# Side-chain swaps in a minibinder against the DNA mimic protein DMP19

## The sequences and the site

The target, a DMP19 C-terminal domain-containing DNA mimic protein from Burkholderiales: MEDLDYLLEVIKPWISKYLSHGAESLSQVEAVGVGVWLLDAEVNNGGFDQYYFNTRGVLALKTVQALRAIGAGEAASLLEAANKDVPILPLPDDREERIVKLEEIAESSRFASLETEYYSGREDRIALLAEYLRKSIDR

The starting design, a 65-residue minibinder: SRREEYKDVFKRLKELASPDDRKLIEKYEDFVFDLFDENGDDDVEEFADALIGQLVQVLKRRSKR

Modelled complex:
């Protein structure tokens, strides 16, 4: 089974669990899968600003470790740097407060440069995540 | 509606796709609409936009090979 096909099947119920019951409902392996998948989807669509806005960064710290665990050390360093620019994690539940917090750092944040490195990175994060999950679940 | 807009996006992507890429697009489509059926619309819409962006990037990489 192709890596992306595998991920779409395995992670779908975990995303539903995350959306319905929150990040605290996820097991360690589920948090690795959901965390890395959410980061990749959000950053590829709208950068780190979109990632923090949509997810509030609830998994941001765990996802640094998740990226290292799957072998995506370059992406882990980028996310770790991005996390340090955000004044508080997780960001507020209130959407207007999140906008204000992210606007406060817009001029000082490294998001634009980190995004450039993320988009040009050579790590195959889809393959790395799929391999990790296969070893953790299916062996 | 936003659901109809997403249906149109996936329809257009499939019309342009190779047979293998069509299969992948259909899996993303199923993923998105299963989430709409199971969850609140607002949370799913933001995630759906991100998933479509990811899919487009994947398709671009496959066409270069």
């Amino acid at each position: 089974m192709e890596d992306l096909d595998y991920l779409l099947e395995v992670i779908k119920p975990w995303i539903s669990k995350y959306l319905s019951h929150g990040a605290e409902s996820l097991s360690q392996v589920e948090a690795v899968g959901v965390g890395v998948w959410l980061l990749d989807a959000e950053v590829n669509n709208g950068g780190f600003d979109q990632y923090y806005f949509n997810t509030r960064g609830v998994l941001a710290l765990k996802t640094v470790q998740a990226l290292r665990a799957i072998g995506a050390g370059e992406a882990a360093s980028l996310l770790e740097a991005a996390n340090k620019d955000v004044p508080i994690l997780p960001l507020p539940d209130d959407r207007e407060e999140r906008i204000v917090k992210l606007e406060e750092i817009a001029e000082s944040s490294r998001f634009a440069s980190l995004e450039t490195e993320y988009y040009s990175g050579r790590e195959d994060r889809i393959a790395l995540l799929a391999e990790y999950l296969r070893k953790s679940i299916d062996r | 509606s936003r659901r109809e807009e997403y249906k149109d996006v996936f329809k257009r992507l499939k019309e342009l796709a190779s047979p293998d890429d069509r299969k992948l697009i259909e899996k993303y489509e199923d993923f998105v609409f299963d989430l709409f059926d199971e969850n609140g619309d607002d949370d799913v819409e933001e995630f759906a936009d991100a998933l479509i962006g990811q899919l487009v990037q994947v398709l671009k990489r496959r066409s270069k090979r």

All structures and binding effects described here were computed, and none was measured.

The site was a largely helical surface of the target. The binder's second helix ran along target Leu4, Leu8, Ile15 and Ser16 and formed salt bridges with Asp5, Glu9 and Lys12. The following loop reached target Leu19 and Ser20, while the third helix lay against Trp37, Leu38, Ala41, Glu42 and Asn54. Each variant was compared with its parent, the best design up to that point. Every swap was made in the binder.

## F31V/L51Y

The first variant shortened binder Phe31, which rested on target Leu8 and Lys12, and enlarged Leu51, which rested on target Trp37. Predicted binding was stronger, and this variant became the parent. Val31 kept the phenylalanine's partners, while Tyr51 hydrogen-bonded to Trp37 and extended to Leu8. The smaller residue may have made room for the larger, but neither swap was tested alone.

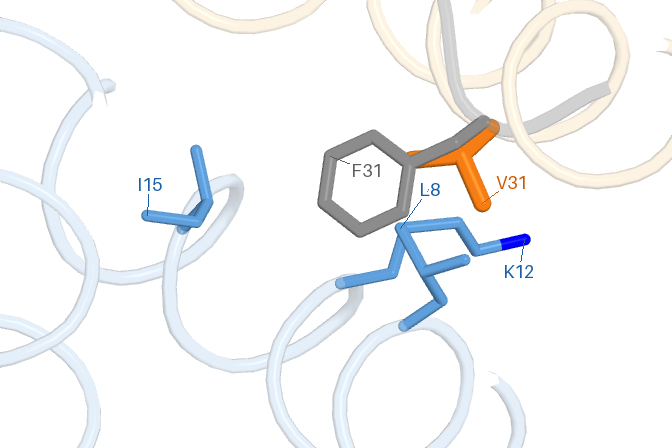
F31V beside target Leu8, Lys12 and Ile15, with the old side chain gray, the new one orange and target residues blue. These views use one predicted model apiece and draw its polar contacts as dashes; the text follows the consensus of the predictions, so the two can differ.

## E46Y

Binder Glu46 lay against target Asn54 and formed a salt bridge with Arg95. Tyrosine brought a large predicted gain and was carried forward. The salt bridge was gone, but the ring contacted target Leu38 and Thr55 as well as Asn54. Covering this partly nonpolar surface was probably worth more than the charge pair.

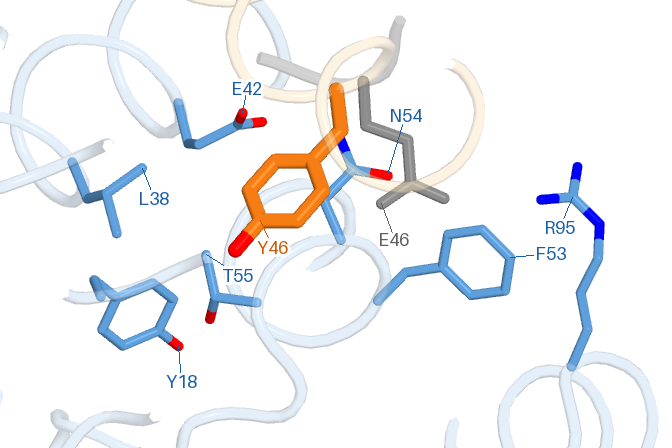
E46Y among target Leu38, Asn54, Thr55 and Arg95.

## F47W

Binder Phe47 sat in a hydrophobic cluster of target Ile15, Tyr18, Leu19, Trp37 and Leu38. With tryptophan there, the design was far less likely to bind, by the model, and the parent stood. Trp47 still touched Tyr18, Leu19 and Leu38 but lost Ile15 and Trp37. The larger ring system apparently could not settle where the phenyl ring had fitted.

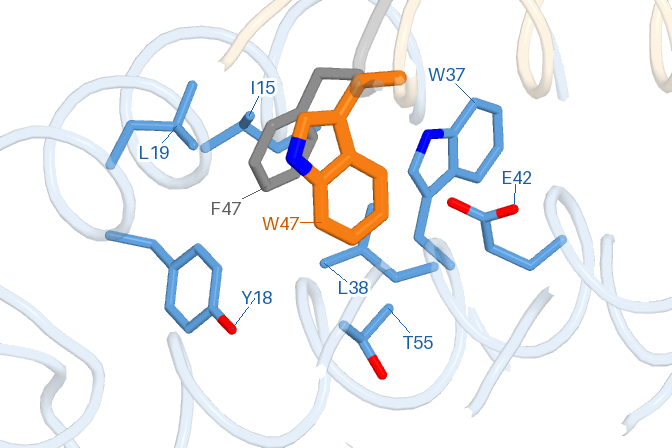
F47W with target Ile15, Tyr18, Leu19, Trp37 and Leu38.

## L35E/F47K

This variant put glutamate in place of binder Leu35, which lay on target Lys12, Ile15 and Ser16, and lysine in place of Phe47 in the adjoining cluster. The predicted loss was large, and both swaps were dropped. The binder could no longer be placed reliably on the target. Burying charges against nonpolar side chains is costly and was a plausible cause, although the share of each swap was unknown.

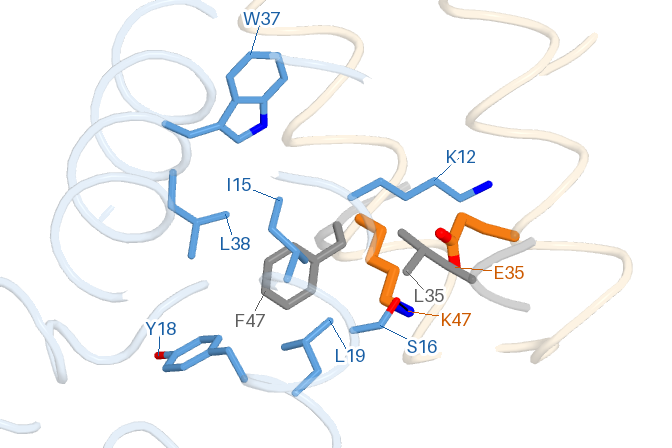
L35E/F47K with target Lys12, Ile15, Leu19, Trp37 and Leu38.

## Q54F

In the parent, binder Gln54 only grazed target Leu4, Trp37 and Ile126. The phenylalanine variant was predicted to bind much more weakly and was set aside. It yielded no dependable model of the complex, so no new contacts could be assigned. Despite the hydrophobic neighbours, the space may have been unsuited to a rigid ring.

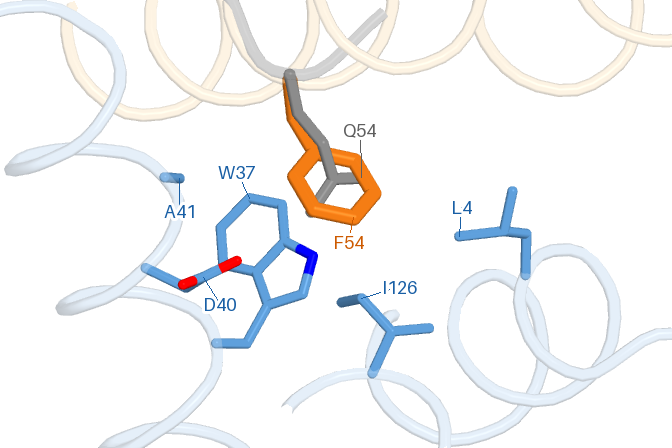
Q54F near target Leu4, Trp37 and Ile126.

## K27R

Binder Lys27 lay against target Asp5 and formed a salt bridge with it. Arginine left predicted binding essentially unchanged, so lysine stayed. Arg27 made the same contacts, suggesting that either long, positive side chain could serve this acidic residue.

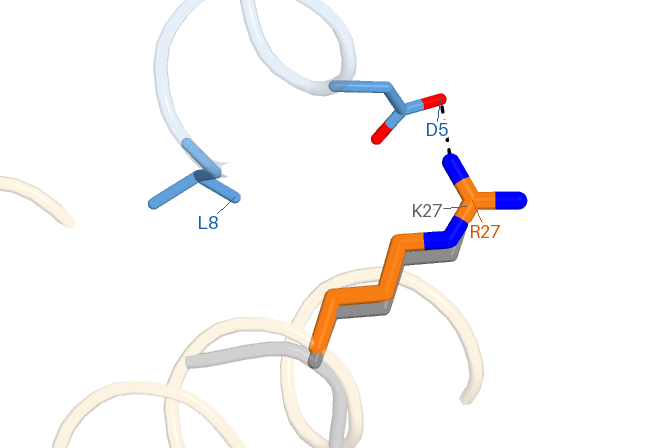
K27R beside target Asp5 and Leu8.

## K27Y

The same lysine, still paired with target Asp5, was next replaced by tyrosine. Predicted binding was far weaker, and the parent was retained. The binder's position on the target became uncertain. Taken with the arginine variant, this suggested that the acidic patch favored a flexible, positive partner over a neutral ring.

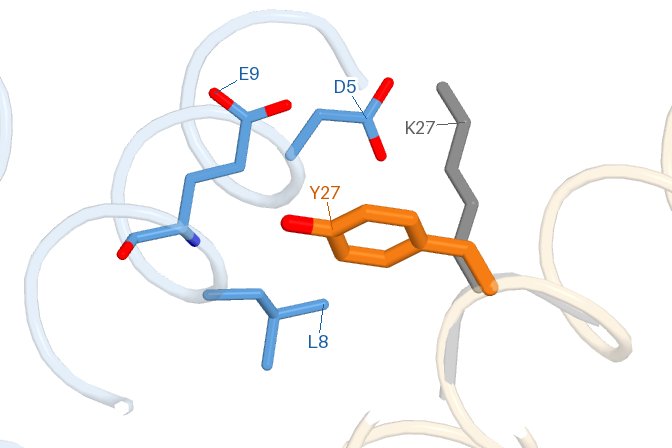
K27Y near target Asp5, Leu8 and Glu9.

## Y46L

Binder Tyr46, which spanned target Leu38, Asn54 and Thr55, was exchanged for leucine. A large predicted loss followed, and tyrosine was kept. Of those partners, Leu46 touched only Asn54. Hydrophobicity alone thus seemed insufficient, and the position probably needed the reach and flat face of the ring.

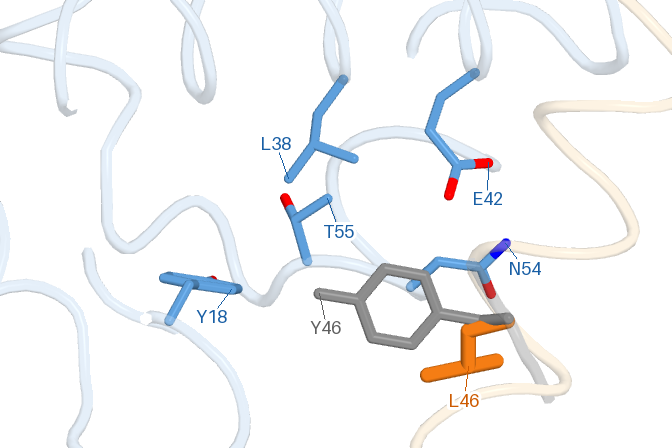
Y46L with target Leu38, Asn54 and Thr55.

## N39I/Y46N

Binder Asn39, in the loop, touched target Leu19 and hydrogen-bonded to Ser20. It became isoleucine, while Tyr46, on target Leu38, Asn54 and Thr55, became asparagine. By the model, the pair was much less likely to bind, and it went no further. Ile39 lay on Ser16 and Leu19 without the hydrogen bond, and Asn46 retained only Asn54. Losing the ring could have been enough, as it was with leucine, so the effect of Ile39 remained unresolved.

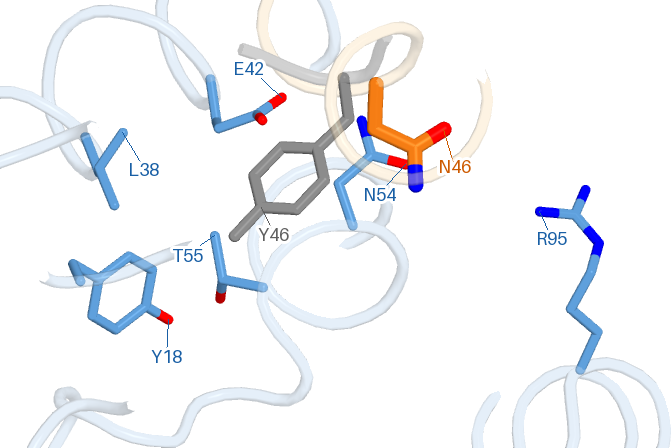
Y46N with target Leu38, Asn54 and Thr55.

## A50G

The methyl group of binder Ala50 rested on target Trp37. Removing it made predicted binding far weaker, and the swap was discarded. Gly50 lost Trp37 and merely brushed target Ala41, Glu42, Asn45 and Gln50, while binder Phe47 and Tyr51 both lost contact with target Ile15. Glycine probably left a gap at the interface and may also have destabilized the third helix.

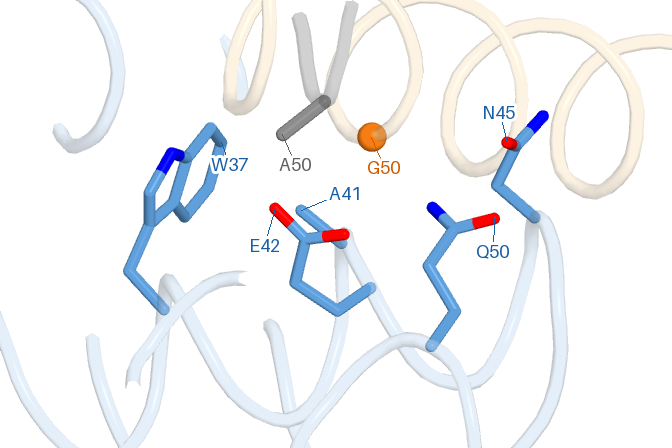
A50G facing target Trp37, Ala41, Glu42 and Asn45.

## Y28F/D34E

Binder Tyr28, which touched target Leu8, lost its hydroxyl, and Asp34, which formed a salt bridge with target Lys12, was lengthened to glutamate. The variant was predicted to bind far more weakly and did not replace the parent. Yet Phe28 touched both Leu4 and Leu8, and Glu34 kept the salt bridge, so the local contacts offered no explanation. Farther away, binder Ala50 shifted off target Trp37 and Tyr51 off Ile15, hinting at a change in how the helices sat. Neither swap could be singled out.

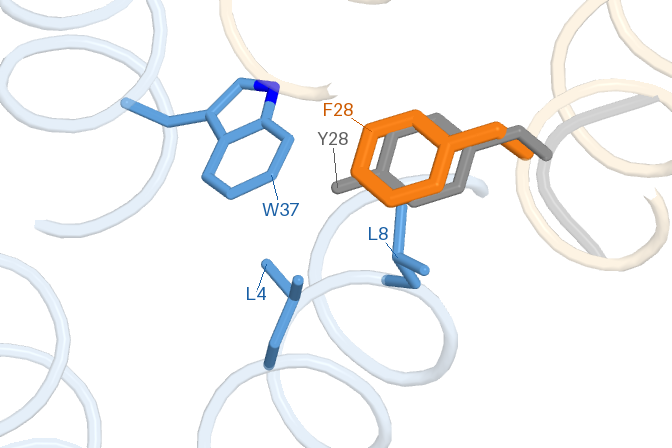
Y28F beside target Leu4, Leu8 and Trp37.

## N39E

Binder Asn39, with its contact to target Leu19 and hydrogen bond to Ser20, was changed to glutamate. The result was a large predicted loss, and the parent stood. Glu39 preserved both interactions and also touched Ser16, so the contacts did not account for the outcome. One possibility was the cost of partly burying a negative charge next to Leu19, on a target already rich in acidic residues.

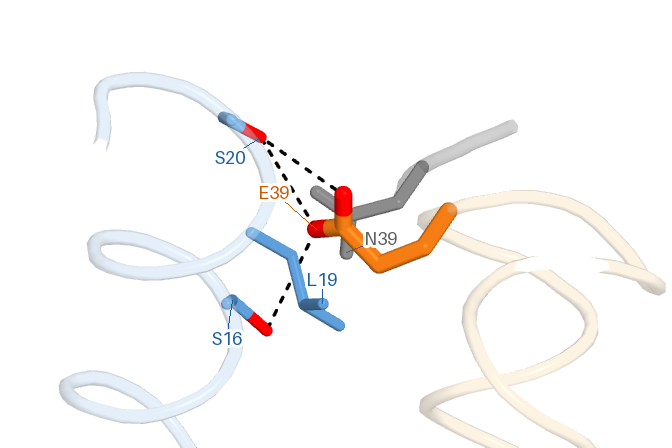
N39E with target Ser16, Leu19 and Ser20.

## N39H

Histidine was then tried in place of Asn39, at the same spot beside target Leu19 and Ser20. This design was more likely to bind, by the model, and became the new parent. His39 lay against Ser16 and Leu19 and hydrogen-bonded to Ser16 instead of Ser20. Its ring could plausibly cover the leucine and satisfy a serine without bringing glutamate's negative charge. The gain came even though binder Asp34 lost its salt bridge to target Lys12.

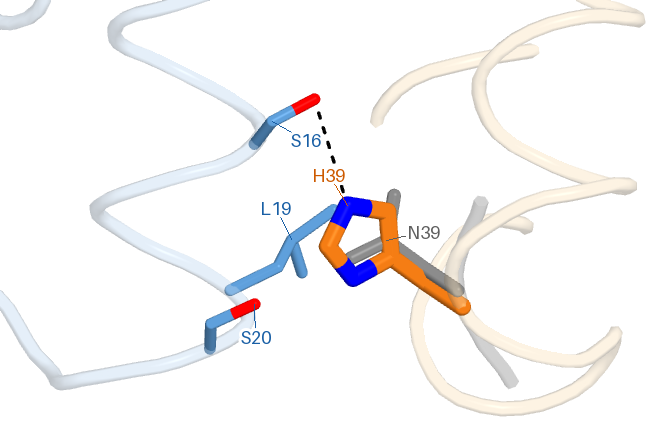
N39H with target Ser16, Leu19 and Ser20.

## E38D/Q54H

Binder Glu38, which formed a salt bridge with target Lys12 and a hydrogen bond with Ser16, was shortened to aspartate. Gln54, in only glancing contact with target Leu4, Trp37, Asn45 and Ile126, became histidine. Predicted binding was much weaker, and neither swap was kept. Asp38 made no lasting contact with the target, whereas His54 lay against Trp37, Asp40 and Ala41. A poorly accommodated ring at position 54 would agree with the phenylalanine variant, but the two swaps were not separated.

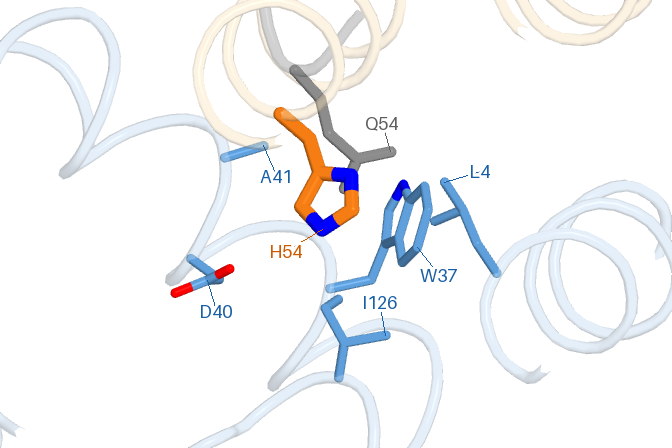
Q54H near target Trp37, Asp40 and Ala41.

## E38T

Binder Glu38, the partner of target Lys12 and Ser16, was next changed on its own to threonine. The design was about as likely to bind as before, by the model, and glutamate remained. Thr38 had no persistent target contact, but binder Asp34 regained its salt bridge to Lys12 and may have compensated. Since Glu38's contacts appeared dispensable, His54 became the likelier, though unproven, cause of the preceding predicted loss.

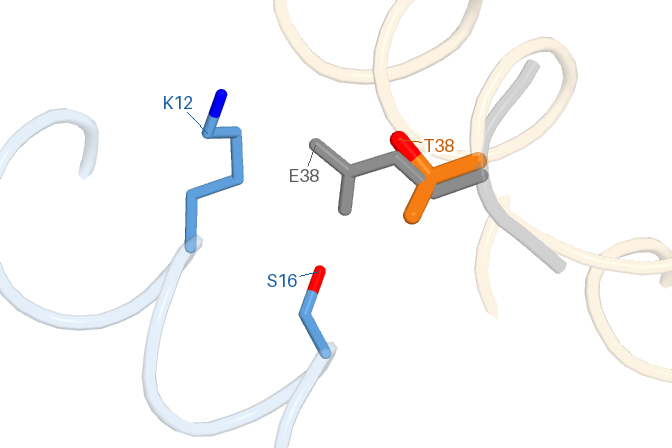
E38T near target Lys12 and Ser16.

## A50L

Binder Ala50, resting on target Trp37, was enlarged to leucine. This variant was predicted to bind more tightly and took over as the parent. Leu50 contacted Ala41 and Glu42 as well as Trp37. Nearby, binder Tyr46 gave up target Thr55 and instead lay against Glu42 and hydrogen-bonded to it. The progression from glycine through alanine to leucine suggested a space that rewarded nonpolar filling, with leucine also well suited to a helix.

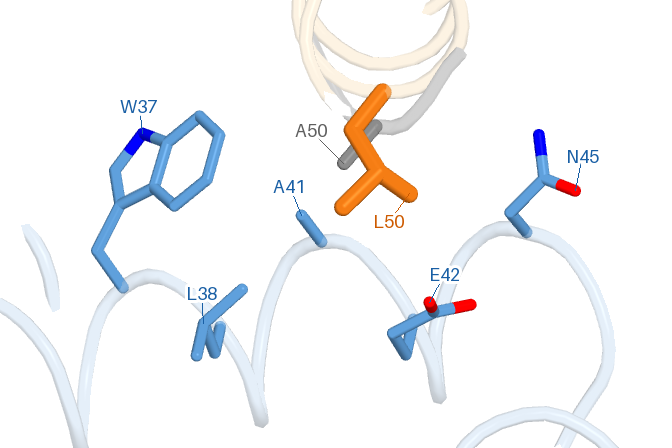
A50L with target Trp37, Ala41 and Glu42.

## K23E

Binder Lys23, in the second helix, had no sustained contact with the target. Reversing its charge made no appreciable difference to predicted binding, and the swap was not adopted. Glu23 likewise stayed clear of the target, which probably explained the tolerance.

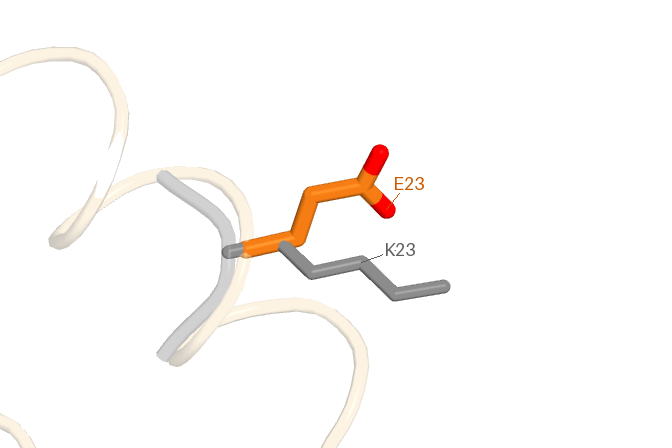
K23E, with no target residue close enough to be drawn.

## D43Q

Binder Asp43, in the third helix, only skimmed target Leu19. With glutamine, predicted binding was about the same, and the parent was kept. Gln43 made the same marginal contact, so the charge at this peripheral position seemed to matter little.

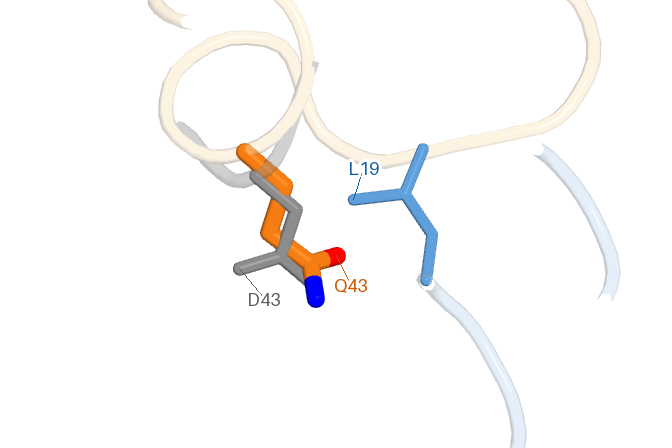
D43Q near target Leu19.

## The resulting design

The best design overall carried F31V/N39H/E46Y/A50L/L51Y: SRREEYKDVFKRLKELASPDDRKLIEKYEDVVFDLFDEHGDDDVEYFADLYIGQLVQVLKRRSKR

It was predicted to bind far more tightly than the starting design, and its interface was modelled with confidence. The largest single predicted gain had come from E46Y.

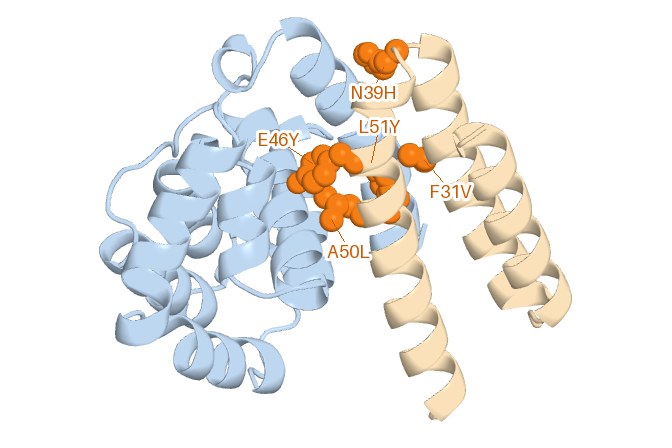
The whole final complex, with the target pale blue, the binder pale orange and the side chains that differ from the start shown as orange spheres.

## What the predictions favored for this target

The predictions favored a closely fitted hydrophobic centre, supplied mainly by the binder's third helix. Position 47 did best with phenylalanine among target Ile15, Tyr18, Leu19, Trp37 and Leu38. Position 50 preferred leucine against Trp37, Ala41 and Glu42, and position 46 preferred tyrosine, whose ring and hydroxyl suited the mixed surface at Glu42 and Asn54. Val31 and Tyr51 were favored as a pair around target Leu8 and Trp37, with binder Leu35 covering the neighbouring Ile15.

At the edges, the predictions favored lysine or arginine at binder position 27, opposite target Asp5, and histidine at position 39, against Ser16 and Leu19. Positions 23, 38 and 43 each tolerated the one swap tested there alone.

The swaps to avoid, by the model, were tryptophan at 47, smaller side chains at 46, glycine at 50, tyrosine at 27, glutamate at 39 and phenylalanine, or probably histidine, at 54. Charges placed together at 35 and 47 were also disfavored, as was the seemingly conservative Y28F/D34E pair. Overall, the predictions favored side chains matched in shape and charge to each part of the site, and neither added bulk nor added contacts were enough on their own.